The target is a Roadblock/LAMTOR2 domain-containing protein from unclassified Candidatus Altiarchaeales.

Target sequence: MRKSIDKRYIKGGKMLEKILADLNSVEGVTGSLITGKDGLVIAQRAPAGVDVDLASAMTATIFGTGDKAVKELKQGELVQEMIEGTAGKILVVAGKSVILMVMTDTKVNLGMIRREMMRCIKEIEESL

Starting nanobody sequence: QVQLQESGGGLVQPGGSLRLSCAASGSTSSIIINGWYRQAPGKQRELVAAINSRGRTRYADSVKGRFTISRDNAKNTVYLQMNSLKPEDTAVYYCTAFVSDTAELYWGQGTQVTVSS

Predicted complex (target, then binder):
Amino acid sequence: MRKSIDKRYIKGGKMLEKILADLNSVEGVTGSLITGKDGLVIAQRAPAGVDVDLASAMTATIFGTGDKAVKELKQGELVQEMIEGTAGKILVVAGKSVILMVMTDTKVNLGMIRREMMRCIKEIEESL
Amino acid sequence: QVQLQESGGGLVQPGGSLRLSCAASGSTSSIIINGWYRQAPGKQRELVAAINSRGRTRYADSVKGRFTISRDNAKNTVYLQMNSLKPEDTAVYYCTAFVSDTAELYWGQGTQVTVSS
Repeated sequence: MRKSIDKRYIKGGKMLEKILADLNSVEGVTGSLITGKDGLVIAQRAPAGVDVDLASAMTATIFGTGDKAVKELKQGELVQEMIEGTAGKILVVAGKSVILMVMTDTKVNLGMIRREMMRCIKEIEESL
Repeated sequence: QVQLQESGGGLVQPGGSLRLSCAASGSTSSIIINGWYRQAPGKQRELVAAINSRGRTRYADSVKGRFTISRDNAKNTVYLQMNSLKPEDTAVYYCTAFVSDTAELYWGQGTQVTVSS
């Protein structure tokens, strides 16, 4: 009987890795990560060659600046962020305690990926 | 705007220990993460350890259980205690500071650690 072993394999970290793997399977997604608002990576499935620790720190800074901007400029509460580069996009959604970042190519379906990220952030928050 | 100075590197035998120090000066109030990276000849630079302003830490798998990052806020100094050193730990070690205001990663000049029998 492997009853207690099964519970050990279903923990927060493995849940987060599965969420990111599923998110990376969405057409146009090239990488993803979950970071604390403190800038330290929690989970990641980034492309080879990406410094995930730097990316997580940058993600936290992007969130913090966007959050402040919408409040200071009276645009309400931050919902999501999208930064478009010439080679792809960076999308950011934040929950109560964590930030989800997704990197995409230039052709990703924005409506679809935004809906998937909003669903994922809820699942991430529930597993913490 | 942030200056970082490493010290404590040197030559050590396998199984030995070293403690690296990184003193920060300048505009240090916006540092949200301190870290240590290392680079061996011909290899890419890699993160070794990081610590945020609240003390949460992260380690590379290759050093977990052997290395400890810590910070003395009164001295604006970050430490890397390196125990059970192996030849593959031989590298130049760089301390870093990520500043939220500018989204910049500041680097020290590096200190050589050589683990050799």

All structures and binding effects described here are computational predictions, not experimental measurements.

The first round makes the edit Ile33→Val in CDR1 of the starting nanobody, the initial baseline. Ile33 rests against the target's Gly39, Leu40 and Ala57. The edit is predicted to be neutral and is not kept. Valine, one carbon shorter, retains Gly39 and Leu40, which suggests that reaching Ala57 is dispensable.

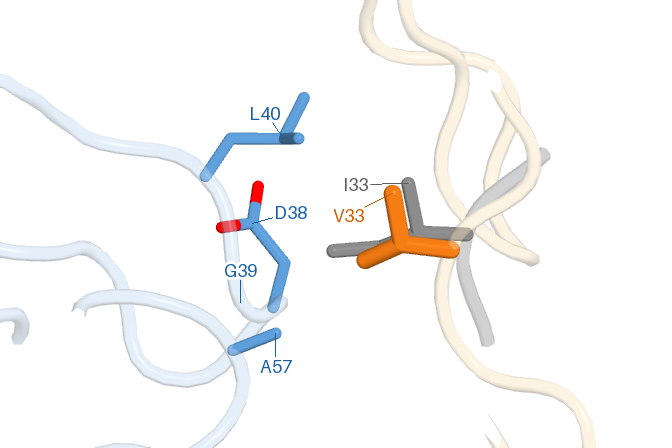
Ile33→Val beside target Asp38, Gly39, Leu40 and Ala57, with the old side chain gray, the new one orange and target residues blue. Throughout, dashed lines are the polar contacts of just the one model drawn; only those that persist from model to model count as bonds in the text.

Round two tests Ile33→Thr against the same three target residues. This variant is expected to be a weaker binder and is dropped. It has no reliable pose, but since threonine resembles valine in shape, the likely cost is a hydroxyl in a nonpolar contact.

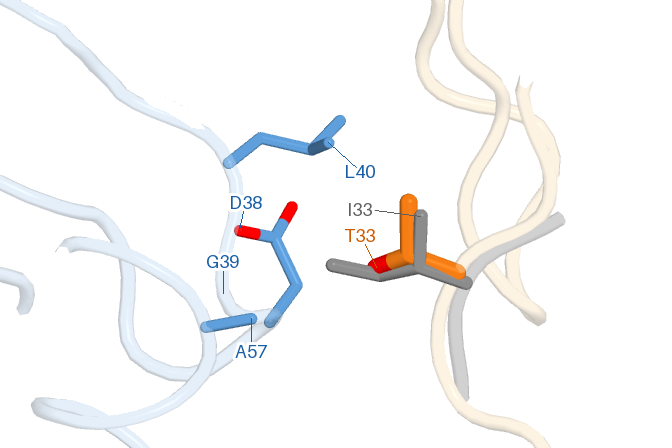
Ile33→Thr beside target Asp38, Gly39, Leu40 and Ala57.

Round three introduces Thr57→Leu/Phe98→Ile. The binder's Thr57, in CDR2, grazes target Leu40, while Phe98, in CDR3, lies on Leu54, Ala57 and Met58 of a target helix. The calculation disfavors the pair, so the baseline stands. The variant cannot be placed with confidence; losing the broad aromatic face may be responsible, although neither edit is isolated.

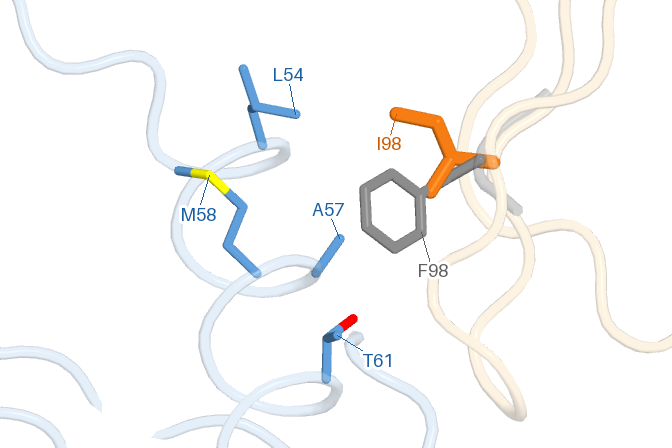
Phe98→Ile facing target Leu54, Ala57, Met58 and Thr61.

In round four, Arg56→Tyr/Ala103→Ile replaces a CDR2 arginine that forms a salt bridge with target Asp38 and leans on Leu40, and a CDR3 alanine that skims target Met58 and Thr61. By the model, the variant is less likely to bind, and it is set aside. Its contacts are uncertain, but tyrosine lacks the charge to pair with Asp38, which may contribute.

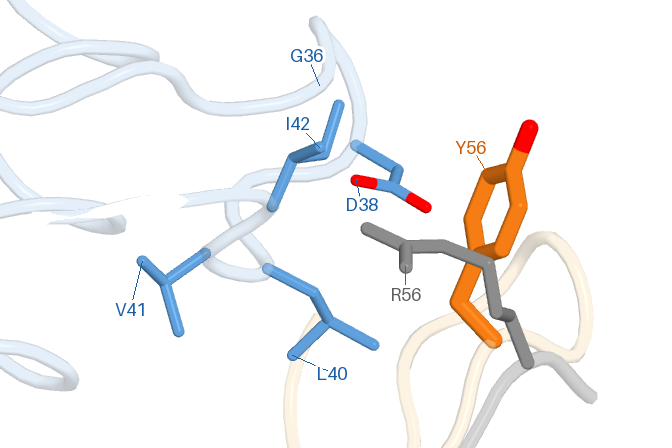
Arg56→Tyr, overlaid on the baseline pose, near target Asp38, Leu40 and Val41.

Round five combines Arg58→Gly/Phe98→Tyr. The binder's Arg58, in CDR2, contacts target Val41 and forms a salt bridge with Asp53; Phe98 covers the nonpolar helical patch. The combination is predicted to be deleterious and is discarded. No dependable pose emerges, and either the missing charge or the added hydroxyl could be at fault.

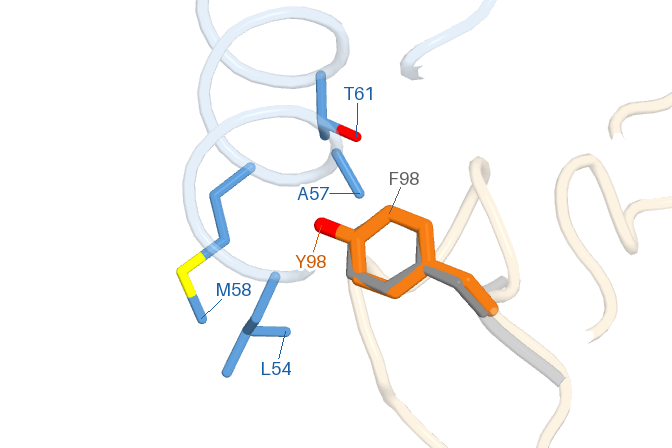
Phe98→Tyr, overlaid on the baseline pose, near target Leu54, Ala57 and Met58.

Round six applies Thr57→Ala to the binder residue at the edge of target Leu40. The modelled interface is about as good as before, and the baseline stays. Alanine makes no consistent target contact, so the threonine side chain apparently adds little.

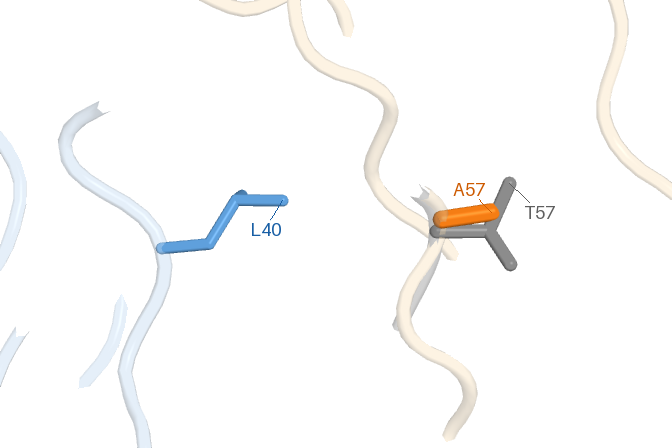
Thr57→Ala near target Leu40.

With Thr57→Val/Phe98→Gly, round seven again alters the light touch on target Leu40 and the ring over Leu54, Ala57 and Met58. Weaker binding is expected, and neither edit is retained. The pose is unresolved. Because binder position 57 tolerates alanine, removal of the ring is the more plausible cause, though it is not tested alone.

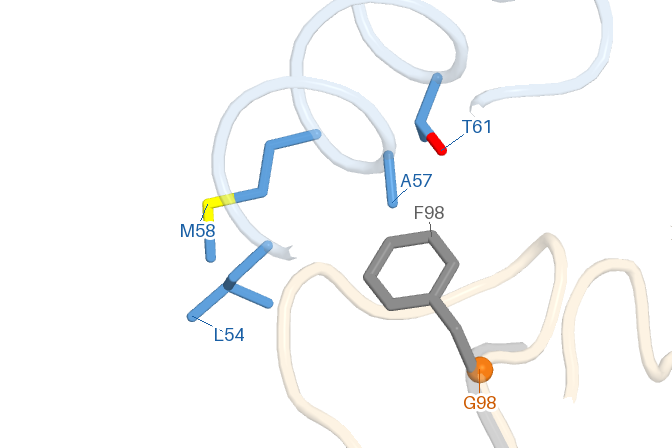
Phe98→Gly, overlaid on the baseline pose, near target Leu54, Ala57 and Met58.

Round eight makes Ser30→Gly at a CDR1 position without lasting target contact. The calculation is indifferent, and serine remains. Glycine does not engage the target either, and any added loop flexibility seems unimportant.

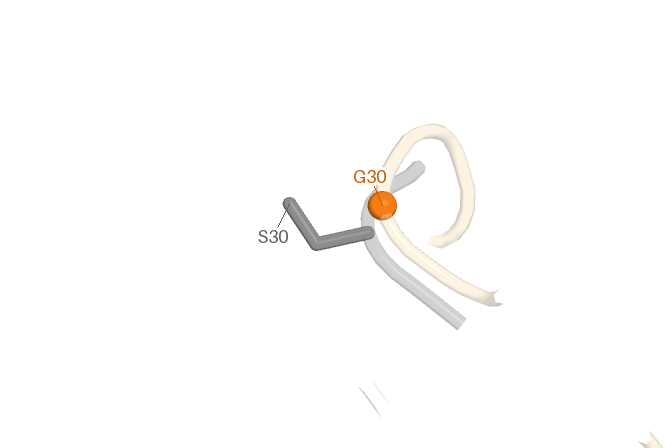
Ser30→Gly, with no target residue close enough to be drawn.

In round nine, Arg58→Lys changes the binder's partner for target Val41 and Asp53. The edit is disfavored by the calculation and is not adopted. Lysine yields no trustworthy pose despite keeping the charge, which suggests that arginine's reach or its flat, hydrogen-bonding guanidinium group matters.

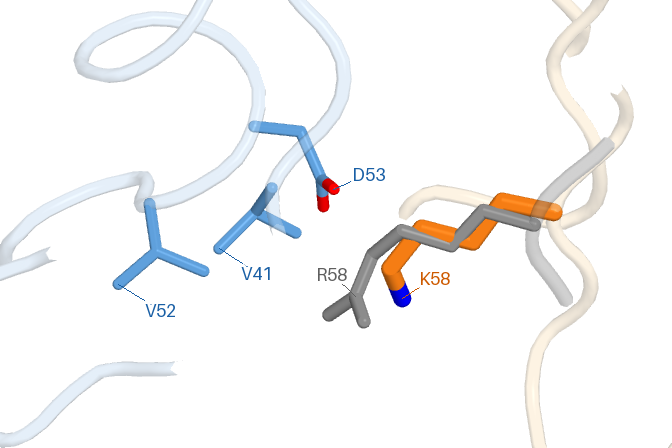
Arg58→Lys beside target Val41, Val52 and Asp53.

Round ten tries Ser100→Ala in CDR3, where serine just brushes target Thr61. The predicted effect is neutral, leaving the baseline in place. Alanine meets Thr61 just as lightly, so the serine hydroxyl appears unnecessary.

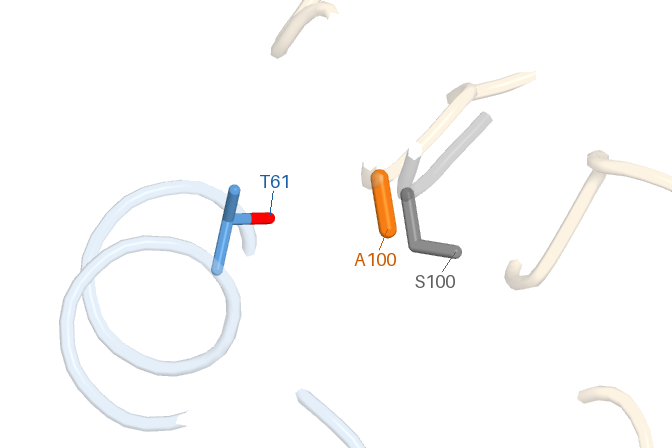
Ser100→Ala near target Thr61.

Round eleven makes Arg58→Gly alone, at the contact with target Val41 and Asp53. The variant is less likely to bind, by the model, and arginine stays. No pose can be assigned securely, but glycine has no side chain for a salt bridge. The edit is thus unfavorable even without its partner from round five.

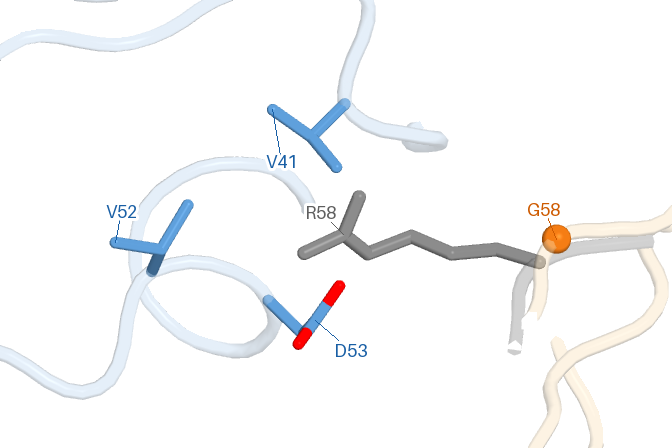
Arg58→Gly beside target Val41, Val52 and Asp53.

Round twelve turns to Thr102→Ile, at a CDR3 residue with no stable target contact. Expected binding is essentially unchanged, and the edit is left out. Isoleucine also finds no partner, so its extra nonpolar surface probably goes unused.

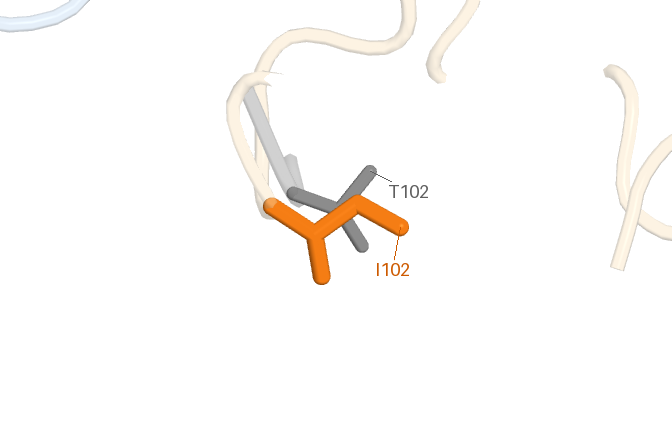
Thr102→Ile, with no target residue near enough to show.

Round thirteen pairs Arg56→Ser/Leu105→Trp. Arg56 engages target Asp38 and Leu40, and Leu105, in CDR3, sits against target Leu54. The pair is predicted to be deleterious and is rejected. Without a reliable pose, loss of the salt bridge and crowding by tryptophan both remain possible explanations.

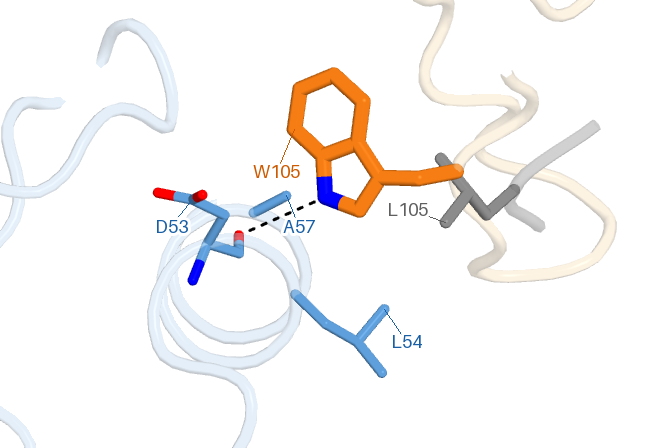
Leu105→Trp near target Asp53, Leu54 and Ala57.

Round fourteen introduces Ile32→Leu/Asn52→Ser. Ile32, in CDR1, only grazes target Thr61, whereas Asn52, in CDR2, hydrogen-bonds to target Asp38 and lies against Asp38 and Leu40. The modelled interface improves greatly, and this variant becomes the baseline. Leu32 now rests on Asp38, while Ser52 preserves the hydrogen bond and both packing contacts with a shorter side chain. Together they may fit the target's Asp38 loop more closely, but their contributions cannot be separated.

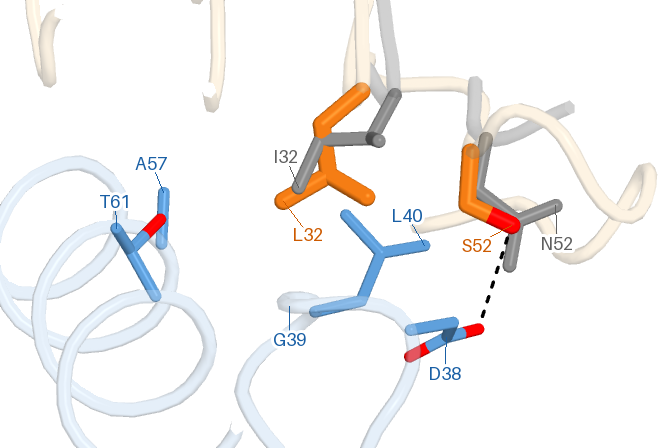
Ile32→Leu/Asn52→Ser with target Asp38, Gly39, Leu40, Ala57 and Thr61.

In round fifteen, Ser52→Lys/Ala103→Ile replaces the serine bonded to target Asp38 and an alanine that now skims only Met58. A far weaker binder is expected, so the baseline holds. The variant's placement is uncertain. Lysine may be too long for a site that accepts serine and asparagine, despite the nearby acid, but Ala103→Ile also appears in the disfavored pair of round four and could contribute.

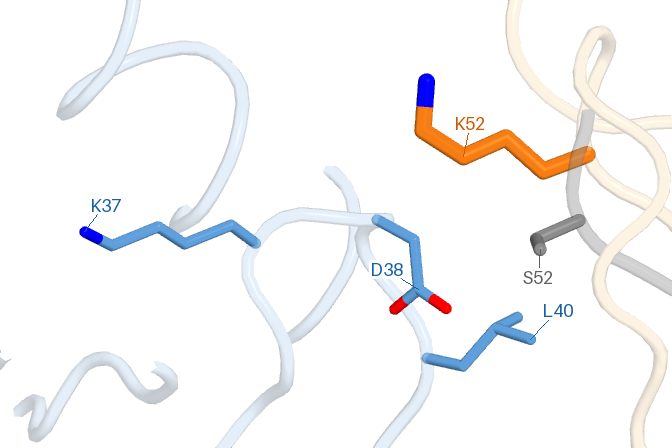
Ser52→Lys beside target Lys37, Asp38 and Leu40.

Round sixteen tests Ala50→Tyr in CDR2, where alanine scarcely reaches target Leu40. The modelled interface deteriorates sharply, and alanine is kept. Tyrosine presses on target Leu40 and Asp53, but the binder's framework loses its grip: Tyr37 gives up its hydrogen bond and packing with target Asp51, and Leu47 leaves Asp53. The large ring probably props this side of the interface apart.

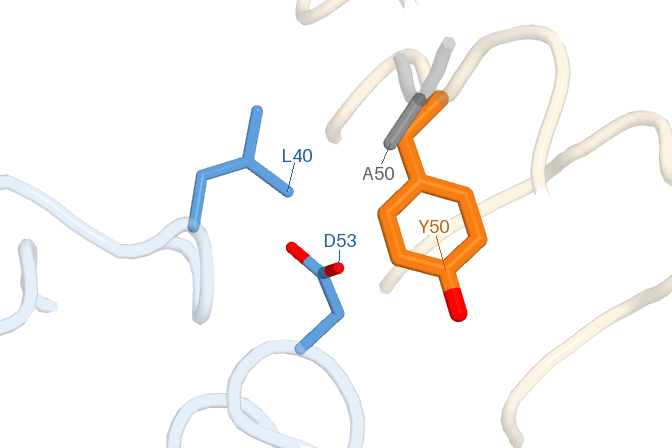
Ala50→Tyr near target Leu40 and Asp53.

Round seventeen makes Ile33→Phe at the contact with target Gly39, Leu40 and Ala57. The calculation disfavors it, and it is not carried forward. Phenylalanine keeps those partners and binder Leu32 gains target Gly39, but binder Tyr37 no longer packs against Asp51, nor Leu105 against Leu54. Extra bulk here seems to shift the nanobody at the expense of contacts elsewhere.

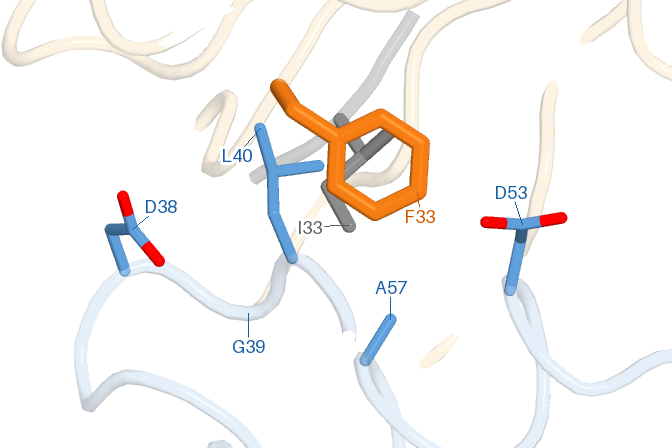
Ile33→Phe among target Asp38, Gly39, Leu40, Asp53 and Ala57.

Round eighteen repeats Ile33→Val on the baseline carrying Leu32 and Ser52, where isoleucine still meets target Gly39, Leu40 and Ala57. The edit is predicted to be beneficial and is adopted. Valine keeps Gly39 and Leu40 and releases Ala57, exactly as in the neutral first round, so its contacts do not explain the difference. The smaller side chain may suit the altered neighboring residues.

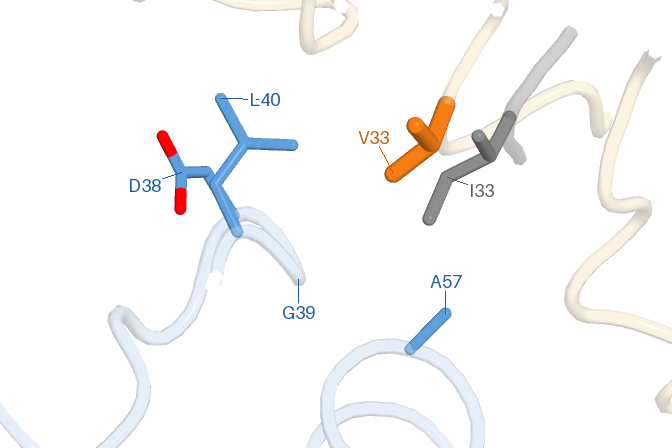
Ile33→Val beside target Asp38, Gly39, Leu40 and Ala57.

The best design overall carries Ile32→Leu/Ile33→Val/Asn52→Ser. It is expected to be a far stronger binder than the starting nanobody, and its interface is modelled with confidence.

Final sequence: QVQLQESGGGLVQPGGSLRLSCAASGSTSSILVNGWYRQAPGKQRELVAAISSRGRTRYADSVKGRFTISRDNAKNTVYLQMNSLKPEDTAVYYCTAFVSDTAELYWGQGTQVTVSS

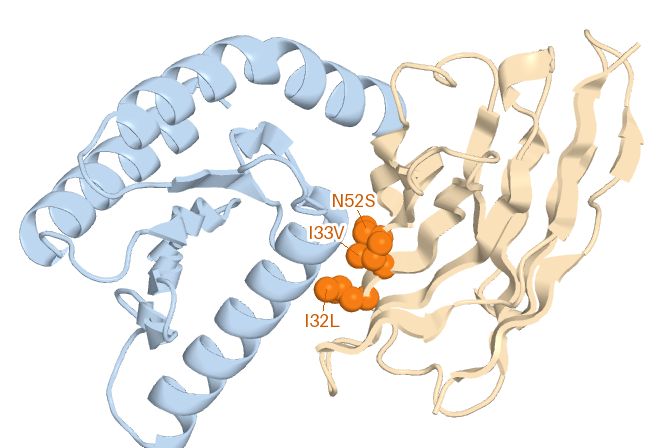
The final complex, with the target pale blue, the binder pale orange and side chains that differ from the start as orange spheres.

The predictions favor a binder that fits closely around the target's loop from Asp38 to Val41. Leucine at binder position 32 and a small hydrogen-bonding serine at 52 are favored as a pair, and alongside them a compact nonpolar valine at 33. Arginines suit the acidic residues: binder Arg54 lies against target Asp38, Arg58 pairs with target Asp53, and Arg56 bridges to target Asp38 while touching Tyr9 and hydrogen-bonding to the Leu40 backbone. The binder's nonpolar Phe98 and Leu105 cover the target helix around Leu54, and framework Tyr37 and Leu47 hold target Asp51 and Asp53.

The calculations argue against threonine or phenylalanine at binder position 33, a large ring at 50, and exchanging Arg58 even for lysine. Replacing Arg56, Phe98 or Leu105, or introducing Lys52 or Ile103, is also disfavored, though on the evidence of paired edits only. The single edits at peripheral binder positions 30, 57, 100 and 102 bring no predicted gain.